A leucine on a target helix, met by methionine and phenylalanine side chains of a 91-residue minibinder, lies at the centre of this site on a DinB-like domain-containing protein from Bacteroidota. All structures and outcomes here come from prediction, not from measurement.

Target sequence: MNNTFDIIRTTRSNFLRLVDGLSEEQLNHVPAGFNNNIAWNLAHILVVQQTLCYVRMGFESQIPQQDMKRFGKGSRPDQWIGKEEIALFKSQVMEQIAQLEKDFRSGFFEEREYEKLLTSYGLTVDSLEYAISYLATHDALHYGYVLALKRAIEQ

Starting binder: GSSDEDFSDEELAEMLMEATIIAMQEIQELAKNGDPKSEEDKQKLMQKLEQFAELMVALGAVLEASGSSEDVFDDEFAAFMGSEDFDFFLF

Structure prediction before any mutation:
Amino acid sequence: MNNTFDIIRTTRSNFLRLVDGLSEEQLNHVPAGFNNNIAWNLAHILVVQQTLCYVRMGFESQIPQQDMKRFGKGSRPDQWIGKEEIALFKSQVMEQIAQLEKDFRSGFFEEREYEKLLTSYGLTVDSLEYAISYLATHDALHYGYVLALKRAIEQ
Amino acid sequence: GSSDEDFSDEELAEMLMEATIIAMQEIQELAKNGDPKSEEDKQKLMQKLEQFAELMVALGAVLEASGSSEDVFDDEFAAFMGSEDFDFFLF
């Protein structure tokens, strides 16, 4: 579990470094052949952590419900994601994983049962430990997707 | 000398990109029929999920070290990661 949190933090550091190098216009651009943009992906990884690790454990999301819907499964960019929103999401990336690790170690989740969730891969997430492992992969997949977006934007 | 046996950033990125594709293909094979049938197979899948994430961490480090993603990030890998088949909605 310690290694998994380190993997997530490192992936998110790489993601933030990529985002820091791009303009607001680039972050909102949906290149040909893609259905979303880098700014959406930044918000999406935050929403997914809240869903997998808090909502499925019976807690309310720390992210407003409107953002949970706007950047959740099945969504796409349909409104400009402004500079202040991007700055907020960037600040939450490392804060979210630090809070999750703190809550995981402190017993915050004790006496809660995981509400199982079928993923798009057809895999069932049925425990918090499995959810955290899945989150590491999910973050990494979105980082790889964002690398492809960046290449397409810069062409 | 020993520098001839050390991998350049480009060579290391190519190795990591190939390994990443293979790891994802193995994940897809393990999950092709839905949830694993045994605890042993579930642990194997979880290990492969983590391996994929570790490979992406390593690739990210090499891309940063190179100073230019275009020097080491090839078109085949970009198409693989940006593929609609990997448009990953968790739910």

That leucine is target L141. Binder helix 2 provides the longest stretch of interface, helix 1 reaches target L123, helix 3 reaches target R151, and helix 4 leads into a hydrophobic tail. Each mutant is built on and compared with the reference, the best design so far. Residues belong to the binder unless marked as the target's.

With L63Y/E70M/F73Y/F88Y, the binder is predicted to bind less readily. Y63 adds a hydrogen bond to target K150, Y73 adds one to the backbone of target G144, and loop residue M70 settles against target R151. In helix 4, however, Y88 loses the phenylalanine's packing with target Y121 and L141. The gains do not compensate for whatever is lost, but no single replacement can be blamed.

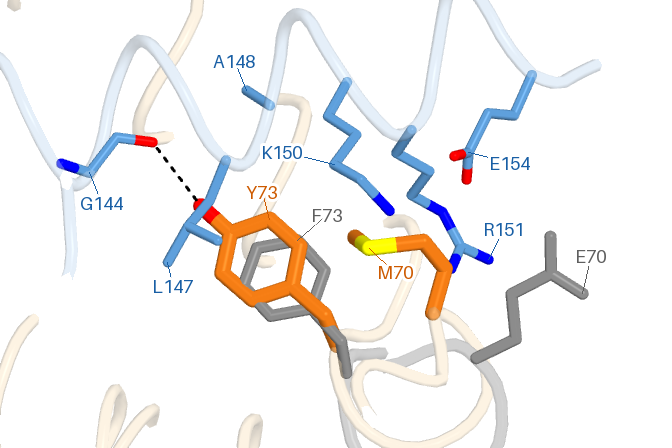
F73Y and E70M near target G144, L147 and R151, with old side chains in gray, new ones in orange and target residues in blue. Throughout, dashed lines are the polar contacts of just the one model drawn; the text follows the consensus of the predictions, so the two can differ.

When introduced into this binder, L63A/D75N severely impairs predicted binding. In the reference, L63 of helix 2 rests on target L147, and D75 of helix 3 forms a salt bridge with target R151. The mutant cannot be placed reliably, perhaps because trimming the leucine and removing the charge loosen the same end of the interface.

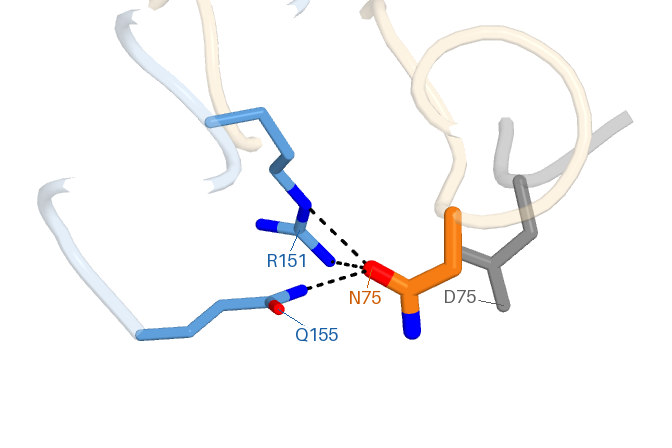
D75N beside target R151 and Q155.

According to the model, L49I/V57T/L90I/F91M likely diminishes binding greatly. The original L49 and V57 in helix 2 contact target T137 and T10, respectively, while the tail residues L90 and F91 cover a surface including target Y134, V48 and L52. Although the replacements look mild, no dependable complex emerges, so contacts cannot identify the cause.

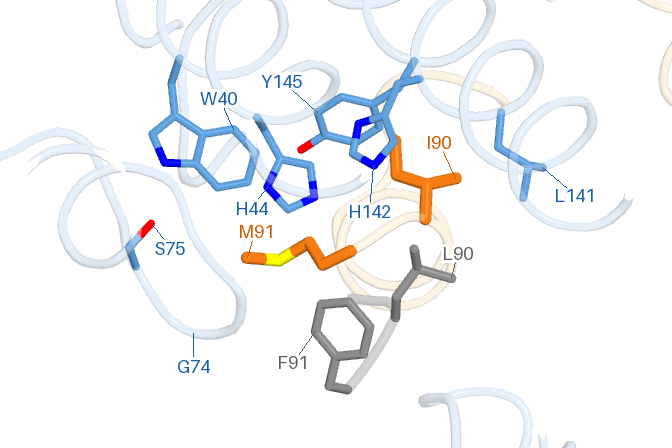
F91M and L90I laid onto the earlier design's pose, near target W40, H44, L141 and Y145.

For F88E/L90F, predicted affinity is roughly maintained. E88 gives up packing with target Y121 and L141 for a backbone hydrogen bond to target S120. Meanwhile, F90 spreads over target Y134, T137 and L141, F86 also reaches target L141, and F89 meets target Y121. Neighbouring rings appear to take over the vacated surface.

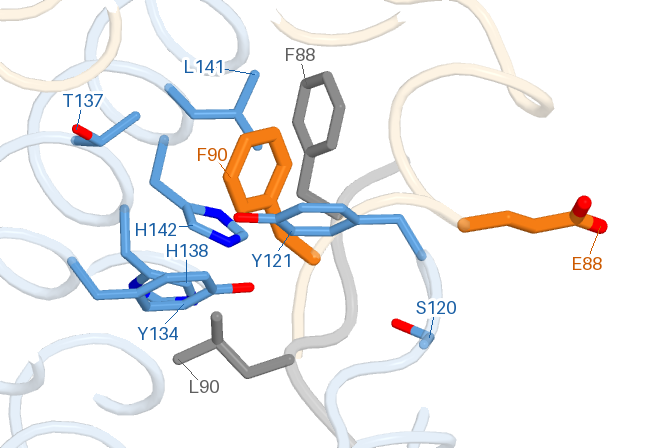
L90F and F88E with target S120, Y121, Y134 and L141.

Carrying A31M/F52W/M56F/E64Q, the binder is expected to bind far less readily. It adopts a different pose: M31 of helix 1 moves from target L123 to target S133 and A136, F56 leaves target A140 and Y143 for target L141 and G144, and Q64 loses the salt bridge to target R17. W52 keeps its partners. Added bulk at 31 or 56 may prevent the original fit.

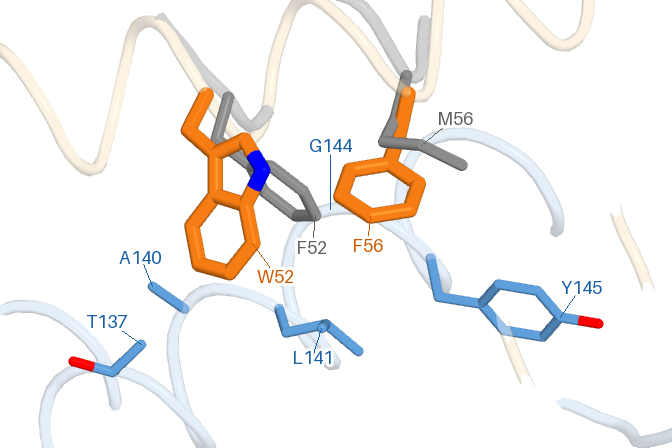
M56F and F52W near target T137, A140, L141 and G144, with the old binder laid onto the new pose.

Introducing M24S/L49E strongly impairs modelled binding. M24 of helix 1 normally touches target L141, and L49 lies against target T137. The mutant has no trustworthy placement. Both replacements remove hydrophobic surface, and burying a carboxylate at 49 would probably be costly.

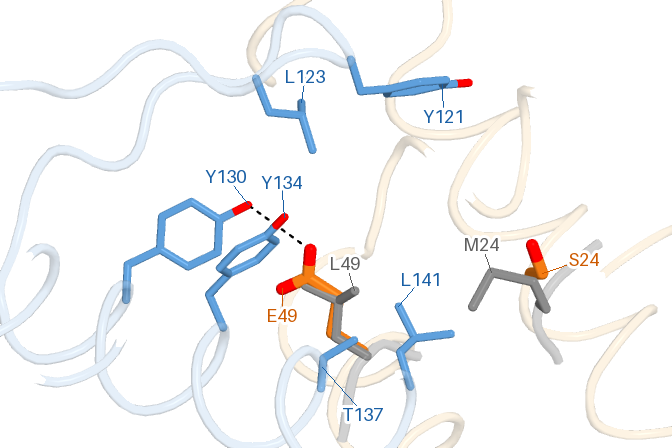
L49E and M24S with target Y130, Y134, T137 and L141.

The model suggests that L45F/E54L/E64Q/F91D has little effect on binding. In helix 2, F45 keeps target L123 and adds target Y130, L54 stays on target I7 but loses a hydrogen bond to target N3, and Q64 exchanges the salt bridge with target R17 for a hydrogen bond. D91 leaves the patch around target V48 and L52 for target L118. Gains and losses may cancel.

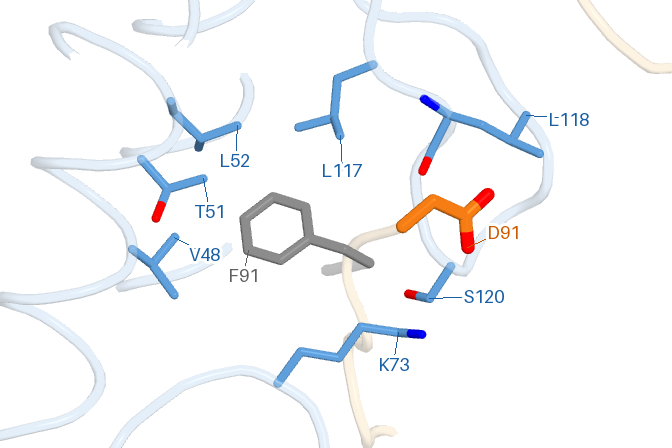
F91D beside target V48, L52, L117 and L118.

For L49Y/M56Q, computed affinity is much worse. The reference sets L49 against target T137 and M56 against target A140 and Y143, whereas the mutant's position is too uncertain to interpret. A larger ring and a polar amide plausibly suit this closely packed face of helix 2 poorly.

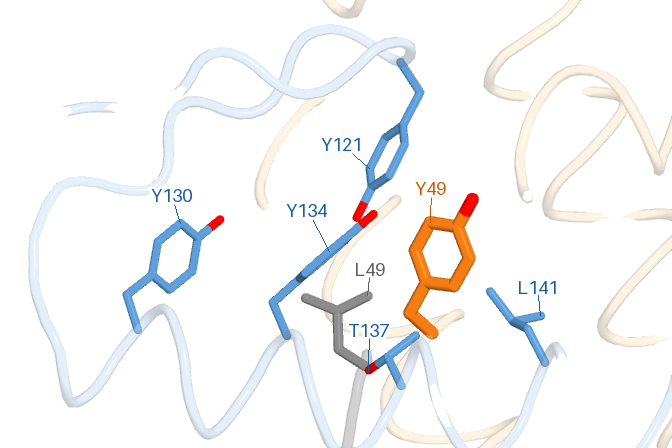
L49Y among target Y121, Y130, Y134 and T137.

With M24W/A31M/D35A/M46L, the binder is predicted to engage the target less readily. W24, M31 and L46 retain target L141, L123 and Y130, respectively. In the loop after helix 1, A35 loses the aspartate's hydrogen bonds to the side chain and backbone of target T124 and makes a backbone bond to target G122 instead. That loss is a plausible cause, though it is not tested alone.

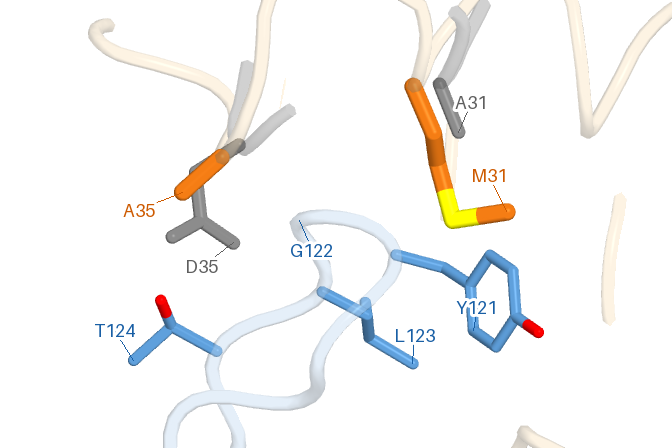
D35A and A31M beside target Y121, G122, L123 and T124.

When introduced into this binder, L45F/E70D improves predicted binding. F45 again spans target L123 and Y130, where leucine reaches only the former, and M46 and L49 gain contact with target S133. D70 trades a glancing contact with target R151 for a position near the like charge of target E154. The broader ring therefore seems the likelier contributor, although neither replacement is isolated. Both are carried forward in the new reference.

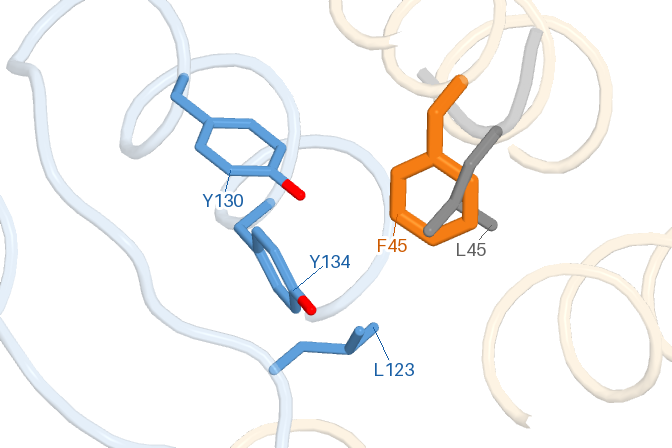
L45F with target L123, Y130 and Y134.

By the model's account, V57A/E64D likely leaves binding about the same. A57 keeps target T10, loses target T11 and gains a backbone hydrogen bond to target N14, while D64 preserves the salt bridge to target R17. The shorter side chains apparently do much the same work, and the reference is unchanged.

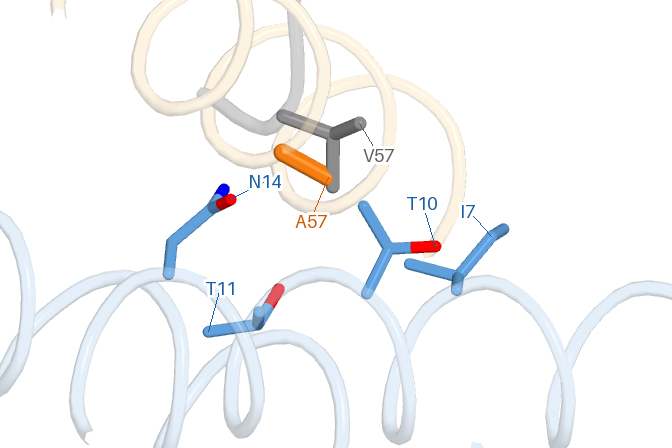
V57A near target I7, T10, T11 and N14.

For E54V/D75E/F86L/F89L, predicted affinity is improved. V54 remains on target I7 and L86 on target L141, while L89 shifts from target Y121, L123 and Y134 to target T137 and L141. E75 loses the salt bridge to target R151, so that pairing is dispensable here. Helix 4 may fit the central surface better with leucines, but the credit belongs to the set. This mutant becomes the reference.

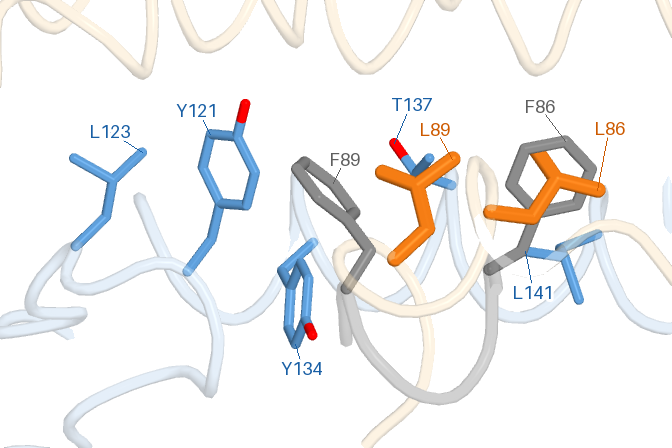
F89L and F86L with target Y121, Y134, T137 and L141.

Bearing L49E/L90F, the binder is expected to bind much less readily. The pose shifts, and E49 only grazes the target where leucine sat against target Y134 and T137. F90 moves from target Y134 and L141 to target W40 and Y145, and E50 loses target T4. Because L90F is tolerated alongside F88E, the charge at 49 is the stronger suspect.

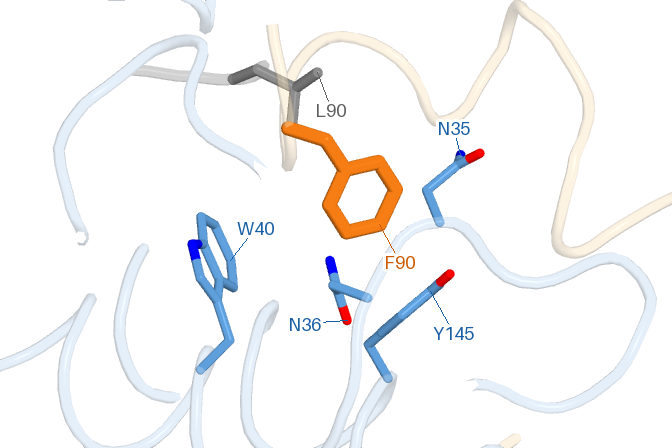
L90F near target W40 and Y145, with the old binder laid onto the new pose.

Introducing K32R/F52W has essentially no effect on computed binding. Position 32 in helix 1 makes no lasting target contact as either residue. W52 retains target T137 and L141 and adds target A140, while L90 loses target L141. There seems to be room for the larger ring but no net benefit, and the reference stands.

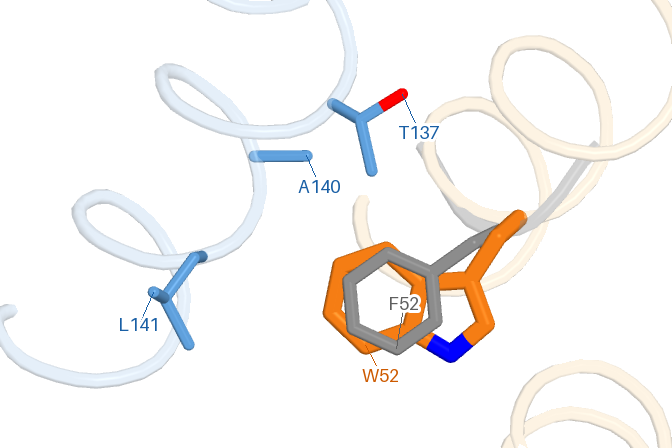
F52W against target T137, A140 and L141.

The model indicates that A31I/E50L/F88Q/F91Y likely diminishes binding sharply. L50 cannot make the glutamate's hydrogen bonds to target T4 and S133, I31 loses target L123, and Q88 only brushes target Y121. Y91 keeps most of the phenylalanine's contacts. Lost polar anchoring at 50 and crowding at 31 are both reasonable explanations.

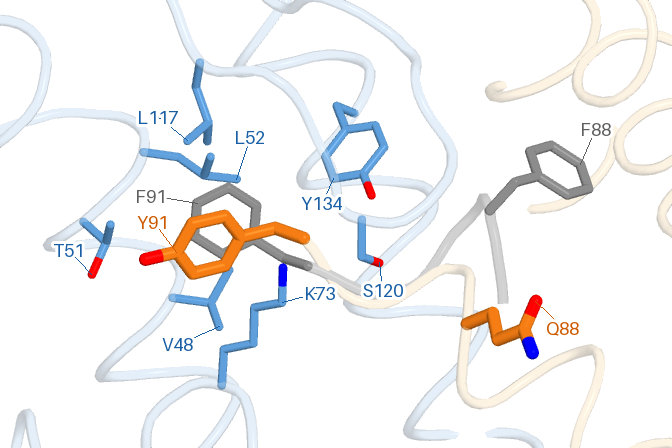
F91Y and F88Q with target V48, L52, L117 and S120.

The best design overall carries L45F/E54V/E70D/D75E/F86L/F89L. It has a confidently modelled interface and is predicted to bind far better than the starting binder.

Final binder: GSSDEDFSDEELAEMLMEATIIAMQEIQELAKNGDPKSEEDKQKFMQKLEQFAVLMVALGAVLEASGSSDDVFDEEFAAFMGSEDLDFLLF

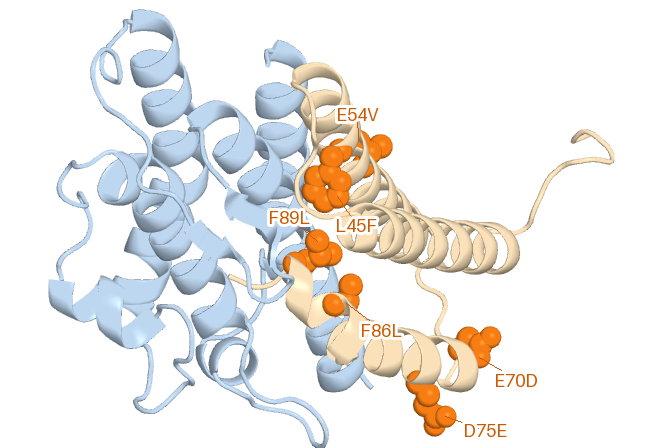
The final complex, with the target in pale blue, the binder in pale orange and side chains that differ from the start as orange spheres.

The predictions favor a hydrophobic face along the target helix bearing T137, A140 and L141, supplied by the binder's L49, M56, an aromatic residue at 52, and leucines at 86 and 89. They also favor phenylalanine at 45, spanning target L123 and Y130. L63, F77 and M81 extend the face toward target G144 and L147, and F91 covers target V48 and L52. Polar anchors surround this core: D35 with target T124, K42 with target D126, E50 with target T4 and S133, and, in the final pose, E64 and D74 with target K150 and R151.

Positions 54, 64, 88 and 91 accept different chemistry in some combinations. Since every mutant combines replacements, the cautions remain inferences. The predictions most consistently disfavor replacing L49, and they also argue against enlarging A31, exchanging M56 or L63, and removing the hydrogen-bonding side chains at 35 and 50.